Engineer: The target is the transcriptional regulator ModE from Alphaproteobacteria, possibly a single domain of it: MARRRTAAISGDPAGEQAGPGLSIRLDPAPGLRIGPGKVRLLEEIGRNGSISAAGRALGMSYRRAWELVEDLNRGLGRPVVETAAGGAGGGGARLTRLGERVIREYRSIEAEAHAAALPRLLALLRPEEDGEPGGA

The starting design is a 71-residue minibinder: DRDLDAAFDSALWEFFSVLRALSEGEGDDETRYRLRDALARLERIAERFGVDPEEFLRINLGDDDDYEDDD

Co-folded model of the target and the binder:
Amino acid sequence: MARRRTAAISGDPAGEQAGPGLSIRLDPAPGLRIGPGKVRLLEEIGRNGSISAAGRALGMSYRRAWELVEDLNRGLGRPVVETAAGGAGGGGARLTRLGERVIREYRSIEAEAHAAALPRLLALLRPEEDGEPGGA
Amino acid sequence: DRDLDAAFDSALWEFFSVLRALSEGEGDDETRYRLRDALARLERIAERFGVDPEEFLRINLGDDDDYEDDD
């Protein structure tokens, strides 16, 4: 069944978070945006060894996966993914060292931001005087 | 199939790279040569795996792809 033929599917595991969530997008330079979709694609490429397989796992066409990787390549000025270890037409794909760094830095920043945000988000969700029984 | 996916990766990468170059109006003769070469590679791989190349490209081009996480 062709899931996701008409709608983008969340790249973040929304079903895994029961409490407050955080979605970040980084704009490290003009014309370069790194969000959860690009990072999940890189992670899947590293896991599957193939851009085509990674795109299918995420419900996106090869064209879309190509665009996301190429946006990163152009924005960073160096490739984040290379195809086939020699390019001989049988190969697959691998993350470059830069591609691995993009994943690592994004996930580290995301985790730090989430830790900083969580107590504040929980405080916003606490019932106010209107909803609080008995008061403090 | 993983073997099929891996076999197509570099040819598909080159194919879409050439399509972008064409859409940006870059070099006609060299770009047209690259397009013919990428298509020939895709056709050979499709024949090797018994895949209809026209249907394979249709699937990989997608309909309107709405993956939105970069917004």
């Amino acid at each position: 069944m062709a899931r996701r033929r008409t709608a983008a599917i969340s790249g973040d595991p929304a079903g895994e978070q029961a409490g407050p969530g955080l979605s970040i997008r980084l704009d490290p330079a003009p014309g370069l945006r790194i969000g959860p979709g690009k990072v999940r694609l890189l992670e899947e490429i590293g896991r599957n060894g193939s851009i085509s397989a990674a795109g299918r796992a995420l419900g996106m066409s090869y064209r879309r996966a190509w665009e996301l990787v190429e946006d990163l390549n152009r924005g960073l000025g160096r490739p984040v993914v290379e195809t086939a270890a020699g390019g001989a037409g049988g190969g697959g794909a691998r993350l470059t060292r830069l591609g691995e760094r993009v994943i690592r830095e994004y996930r580290s920043i995301e985790a730090e931001a989430h830790a900083a945000a969580l107590p504040r988000l929980l405080a916003l969700l606490r019932p106010e005087e209107d909803g609080e029984p008995g008061g403090a | 199939d993983r073997d099929l996916d891996a076999a197509f990766d570099s040819a598909l990468w080159e194919f879409f790279s050439v399509l972008r170059a064409l859409s940006e109006g870059e070099g006609d003769d060299e770009t047209r040569y690259r397009l013919r070469d990428a298509l020939a590679r895709l056709e050979r791989i499709a024949e090797r795996f018994g895949v209809d190349p026209e249907e394979f490209l249709r699937i990989n081009l997608g309909d309107d792809d709405d993956y939105e996480d970069d917004d």

Where does it sit?

Analyst: Binder helix 1 lies across target Ser50 to Ala53, Tyr62, Trp66 and the loop at Gly92. Binder helix 3 meets target Tyr62 and Arg63, and an acidic tail follows. These structures and binding effects are all computed, with no binder made or assayed.

Engineer: What does p.Arg20Asp do in binder helix 1?

Analyst: Predicted binding is essentially unchanged. Aspartate still rests on target Trp66 and removes a positive charge near target Arg74, but the pose shifts and binder Glu24 loses its salt bridge to that arginine. The effects may cancel. The starting design remains the incumbent.

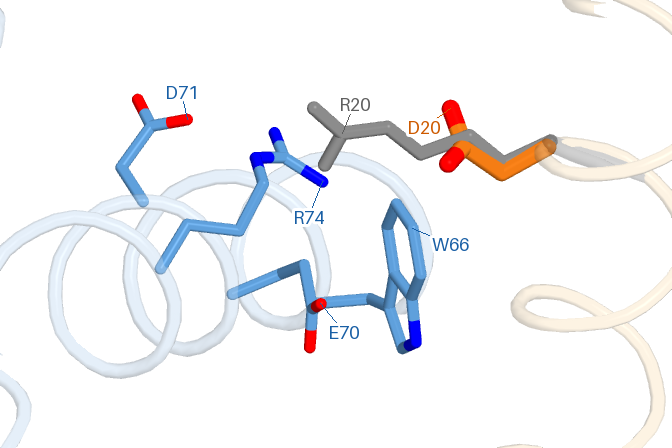
The change p.Arg20Asp near target Trp66 and Arg74, with the old side chain gray, the new orange and target residues blue. In every panel, a dashed line is a polar contact in that particular model; the text goes by what most predictions agree on, which may be fewer bonds.

Engineer: And p.Ala6Arg, in the same helix?

Analyst: Predicted affinity rises. Alanine offers only a backbone hydrogen bond with target Gly92. Arginine keeps it, lies along target Gly91 and Gly92, and bonds to the Gly91 backbone. Covering this exposed glycine loop probably helps, although the pose shifts and some tail contacts go. This mutant becomes the incumbent.

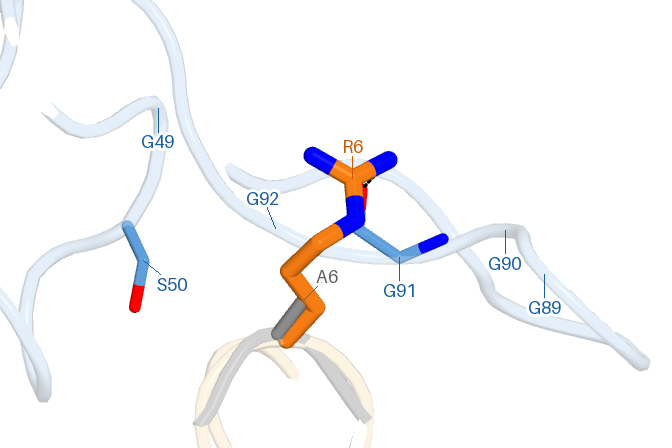
The change p.Ala6Arg beside target Gly89 to Gly92.

Engineer: What about p.Asp69Leu, in the tail?

Analyst: Computed binding holds about level. Aspartate only grazes target Arg3 and Arg64, and leucine only grazes target Arg4, so the hydrophobic side chain finds little to cover.

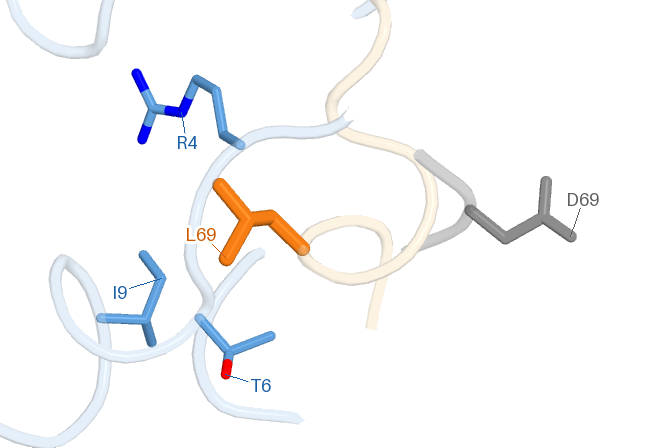
The change p.Asp69Leu near target Arg4, Thr6 and Ile9, with the old binder overlaid on the new pose.

Engineer: And p.Asp69Gln?

Analyst: Predicted binding is again about the same. Glutamine merely brushes target Arg64, suggesting that this position contributes little. Neither replacement is kept.

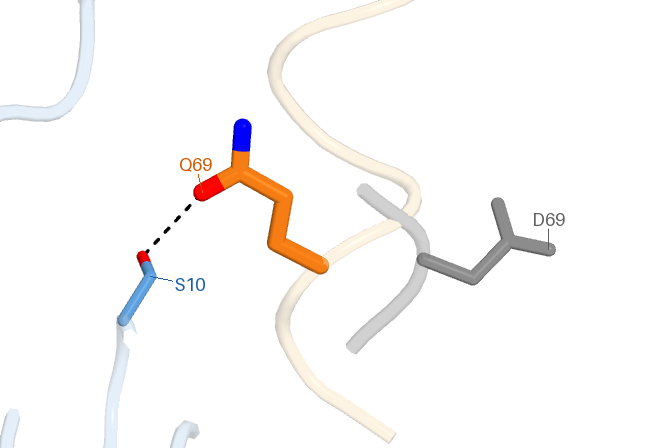
The change p.Asp69Gln near target Ser10, with the old binder overlaid on the new pose.

Engineer: How does p.Leu12Val fare in helix 1?

Analyst: Predicted affinity falls sharply. Both side chains touch target Tyr62, but backbone hydrogen bonds vanish between binder Trp13 and target Tyr62, and between binder Asn60 and target Arg63. The shorter, beta-branched valine may seat the helices less well.

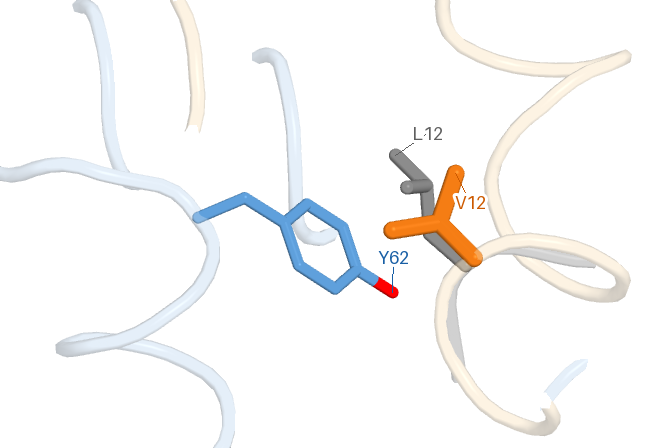
The change p.Leu12Val against target Tyr62.

Engineer: What does p.Asp71Trp do at the binder's tip?

Analyst: Computed binding hardly moves. A salt bridge with target Arg33 gives way to a backbone bond with target Gly35 and packing against target Gly37, Met60 and Leu68. The trade brings no clear advantage, so the incumbent stays.

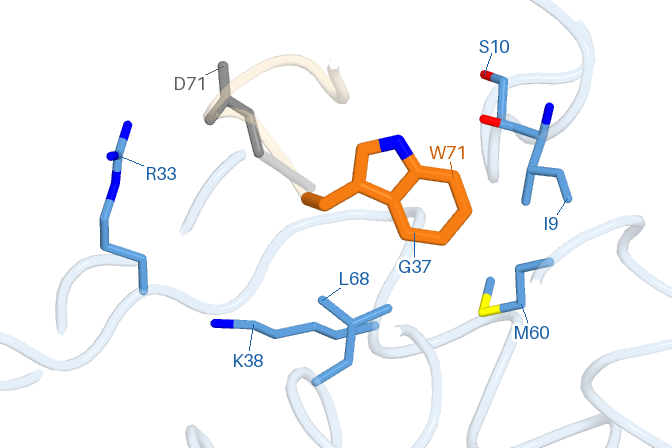
The change p.Asp71Trp among target Arg33, Gly37, Met60 and Leu68.

Engineer: Back at binder position 6, what about p.Arg6Met?

Analyst: Predicted binding is effectively unchanged. Methionine loses the hydrogen bond to target Gly91, yet still covers Gly91 and Gly92 and keeps the backbone bond with the latter. Length therefore seems more important than charge here. Arginine is retained.

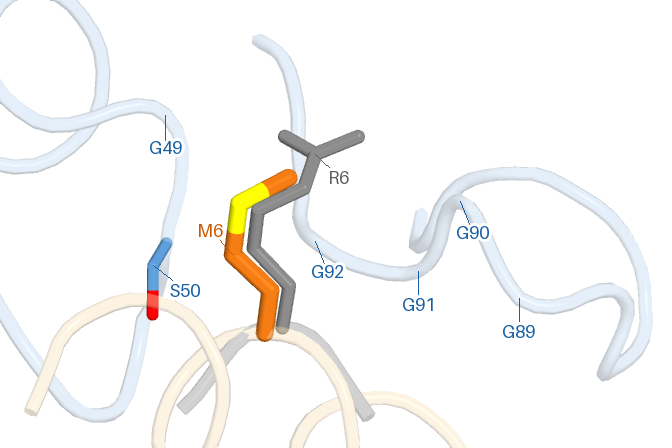
The change p.Arg6Met beside target Gly89 to Gly92.

Engineer: And p.Asp64Asn, in the tail?

Analyst: Predicted affinity stays about level. Neither residue contacts the target consistently, which may be why the charge is dispensable. The change is not kept.

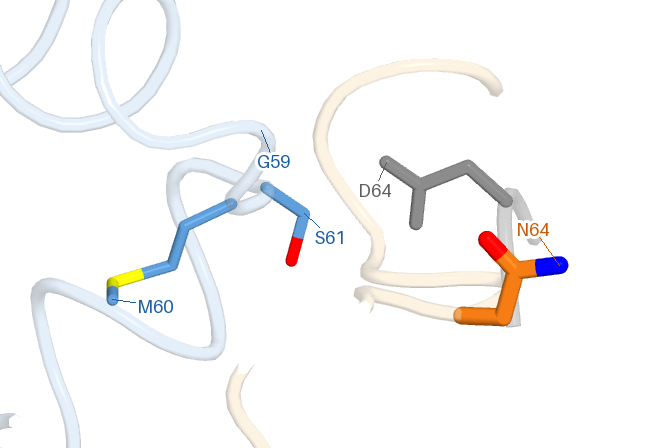
The change p.Asp64Asn near target Gly59, Met60 and Ser61.

Engineer: What happens with p.Asp9Thr in helix 1?

Analyst: Computed binding goes down steeply. Binder Asp9 hydrogen-bonds to target Ser50 and the backbone of target Ile51 and Ser52, at the start of a helix, where free amide groups suit a carboxylate. Threonine probably cannot fill that role, but the mutant's placement is too uncertain to describe its contacts.

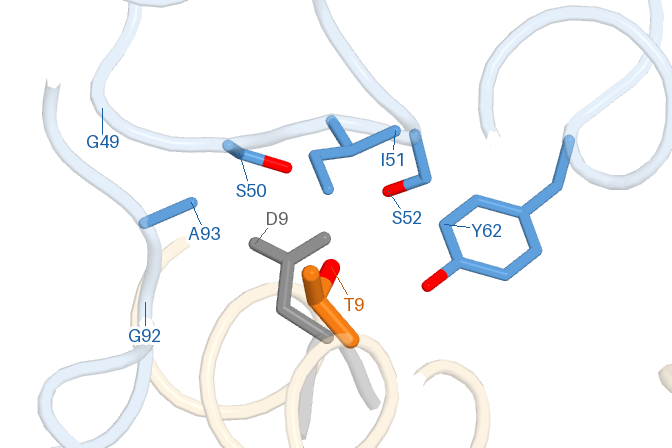
The change p.Asp9Thr near target Ser50, Ile51 and Ser52.

Engineer: And p.Asp9Asn?

Analyst: Predicted binding is greatly reduced here too. Asparagine bonds to the backbone of target Ile51 and Gly92 but loses target Ser50 and Ser52, while binder Asp5 and Arg6 also lose hydrogen bonds. With size nearly preserved, the result points to a need for the carboxylate itself.

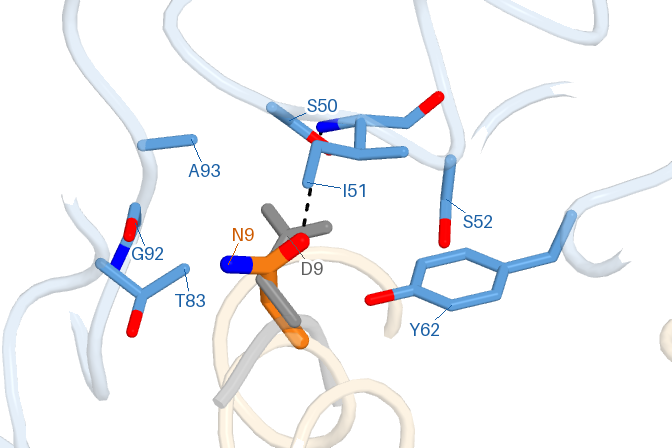
The change p.Asp9Asn near target Ser50, Ile51, Ser52 and Gly92.

Engineer: How about p.Trp13Ile, a helical turn along?

Analyst: Predicted affinity falls a long way. The tryptophan nestles among target Ile51, Trp66, Val69 and Thr83. No reliable pose emerges for isoleucine, but it is plausibly too small to fill this largely hydrophobic patch.

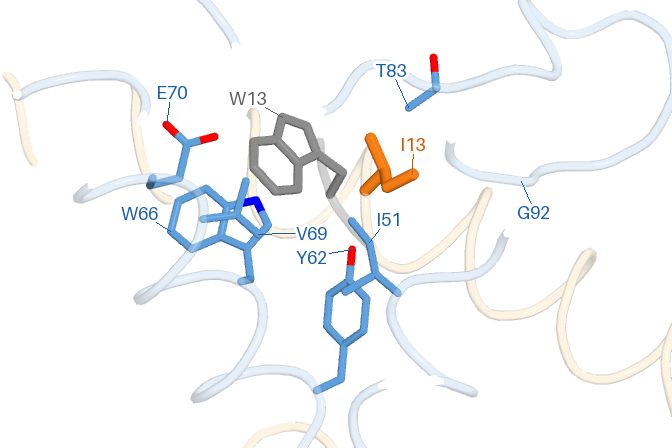
The change p.Trp13Ile among target Ile51, Trp66, Val69 and Thr83.

Engineer: What does p.Asp5Thr do near the start of helix 1?

Analyst: Computed binding drops markedly. Threonine still touches target Ser52 and Ala53, but loses the hydrogen bond to Ser52, and the salt bridge with target Arg56 becomes a hydrogen bond. New bonds elsewhere apparently cannot make up for those losses.

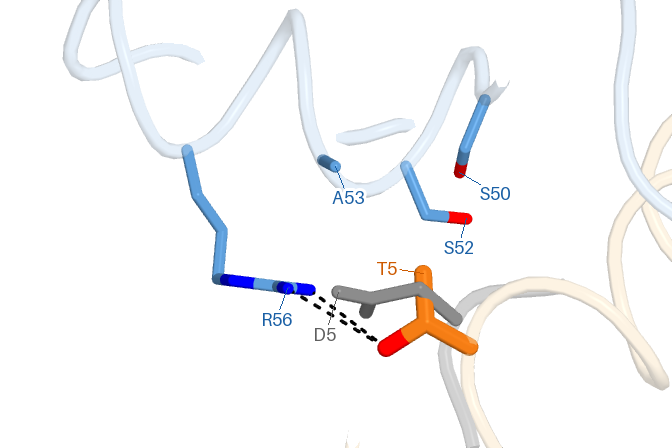
The change p.Asp5Thr beside target Ser52, Ala53 and Arg56.

Engineer: And p.Arg6Asn?

Analyst: Predicted binding is reduced. Asparagine touches target Gly91 and Gly92 but hydrogen-bonds to neither. Taken with alanine and methionine, this suggests that the loop prefers a long side chain that covers it while preserving the backbone bond.

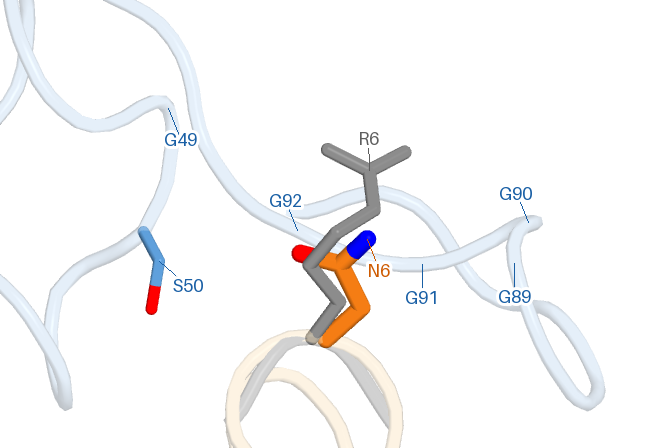
The change p.Arg6Asn beside target Gly89 to Gly92.

Engineer: What about p.Asp71Ala?

Analyst: Predicted affinity is much the same. Alanine gives up the salt bridge and only skims target Arg25 and Arg33. As with tryptophan, the binder's tip appears tolerant, and aspartate stays.

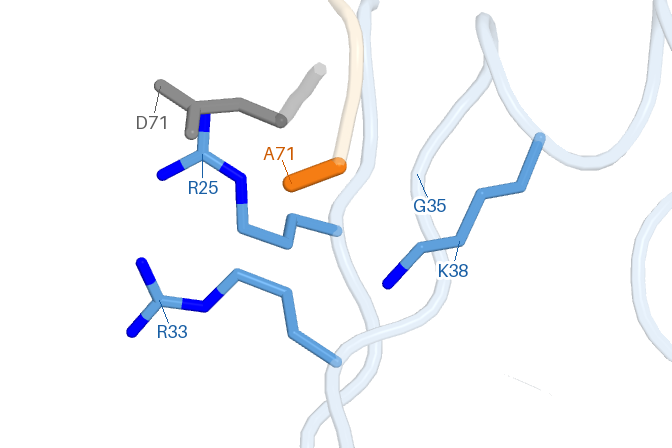
The change p.Asp71Ala near target Arg25 and Arg33.

Engineer: How does p.Ser10Leu fare in helix 1?

Analyst: Computed binding goes down. Serine scarcely reaches target Thr83 and Ala84, whereas leucine rests against Thr83. The contacts do not explain the decline.

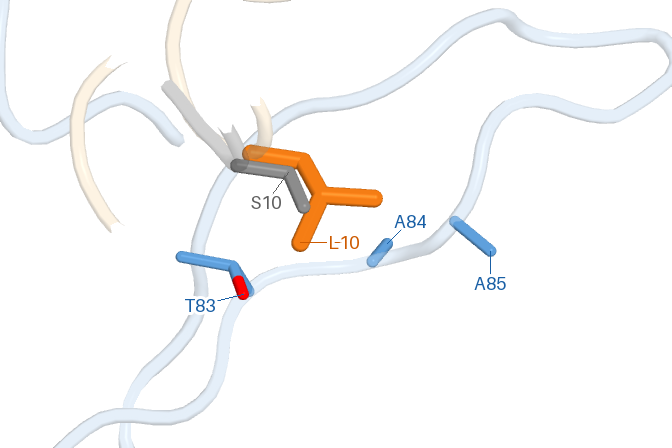
The change p.Ser10Leu near target Thr83, Ala84 and Ala85.

Engineer: And p.Phe16Tyr, further along that helix?

Analyst: Predicted binding is strongly reduced. Either ring lies against target Tyr62, Arg63 and Trp66. Binder Asp64 gains a hydrogen bond to target Ser61, but binder Asn60 loses its backbone bond with target Arg63. The added hydroxyl may disturb the fit of helix 3.

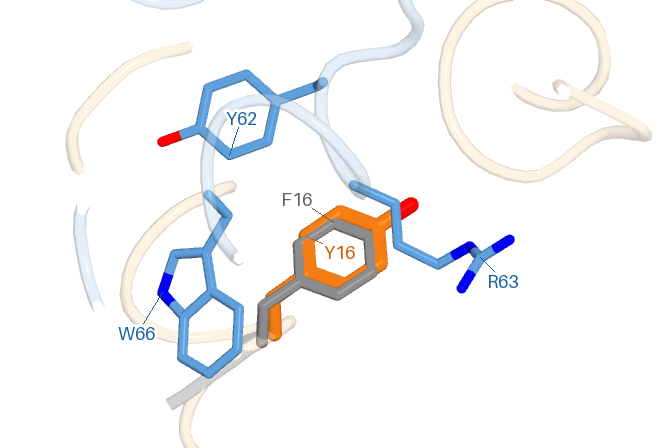
The change p.Phe16Tyr against target Tyr62, Arg63 and Trp66.

Engineer: What does p.Asn60Ala do in helix 3?

Analyst: Predicted binding is improved. Alanine gives up asparagine's packing on target Tyr62, gains a backbone bond with it and keeps the one with target Arg63. The backbones of binder Leu61 and Asp63 now bond to that arginine too. A smaller side chain may let the main chains approach more closely. This mutant becomes the incumbent.

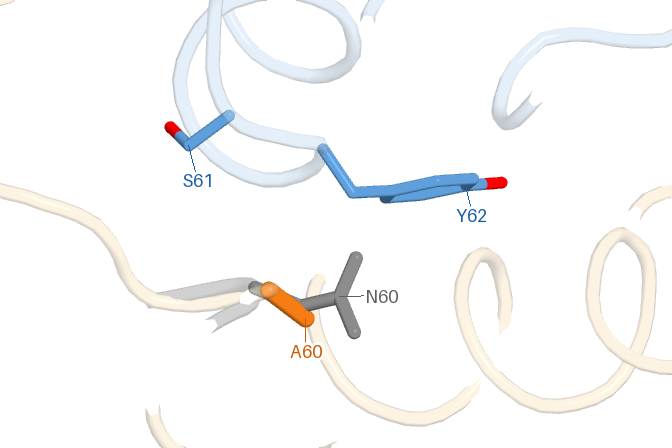
The change p.Asn60Ala beside target Ser61 and Tyr62.

Engineer: And p.Ala60Gly?

Analyst: Predicted affinity falls heavily. Glycine keeps the backbone bonds with target Tyr62 and Arg63, but binder Leu61 and Asp63 lose theirs to target Arg63, as does binder Glu68 to target Arg64. Glycine's flexibility may loosen a helix end that alanine holds in shape.

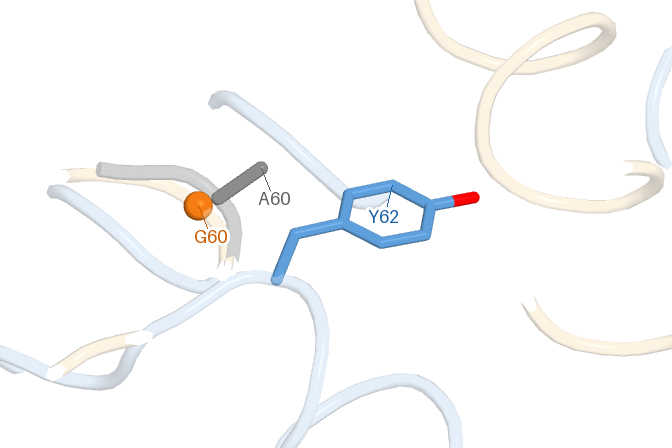
The change p.Ala60Gly beside target Tyr62.

Engineer: Which design comes out best?

Analyst: The one carrying p.Ala6Arg/p.Asn60Ala, with predicted binding far better than the start and a confidently modelled interface. Its sequence is: DRDLDRAFDSALWEFFSVLRALSEGEGDDETRYRLRDALARLERIAERFGVDPEEFLRIALGDDDDYEDDD

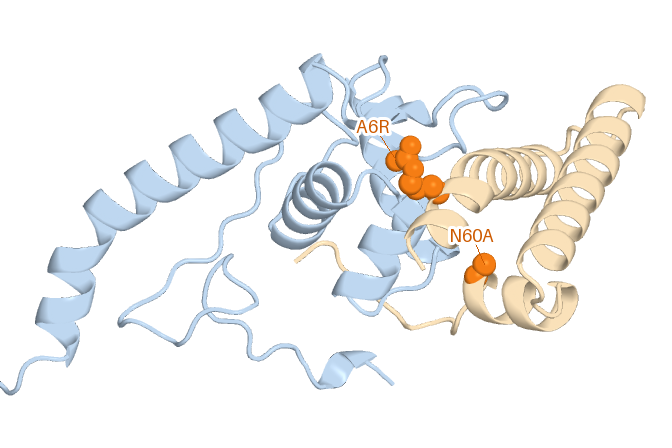
The final complex, target pale blue and binder pale orange, with the side chains of p.Ala6Arg/p.Asn60Ala as orange spheres.

Engineer: So what does this target want from a binder?

Analyst: The predictions favor an interface carried by binder helix 1. On the polar side, they favor carboxylates: binder Asp5 facing target Arg56, and binder Asp9 capping the target helix at Ile51 and Ser52. Binder position 6 suits a long side chain, arginine or methionine, over the target's glycine loop. On the hydrophobic side, they favor binder Leu12, Trp13 and Phe16 around target Tyr62 and Trp66. In helix 3, small, helix-forming Ala60 appears to support backbone bonding around target Arg63.

They disfavor neutralizing binder Asp5 or Asp9, shrinking Leu12 or Trp13, and adding a hydroxyl to Phe16, along with asparagine at binder position 6, leucine at 10 and glycine at 60. The changes tried at binder positions 20, 64, 69 and 71 leave predicted binding about where it is, even when they add contacts.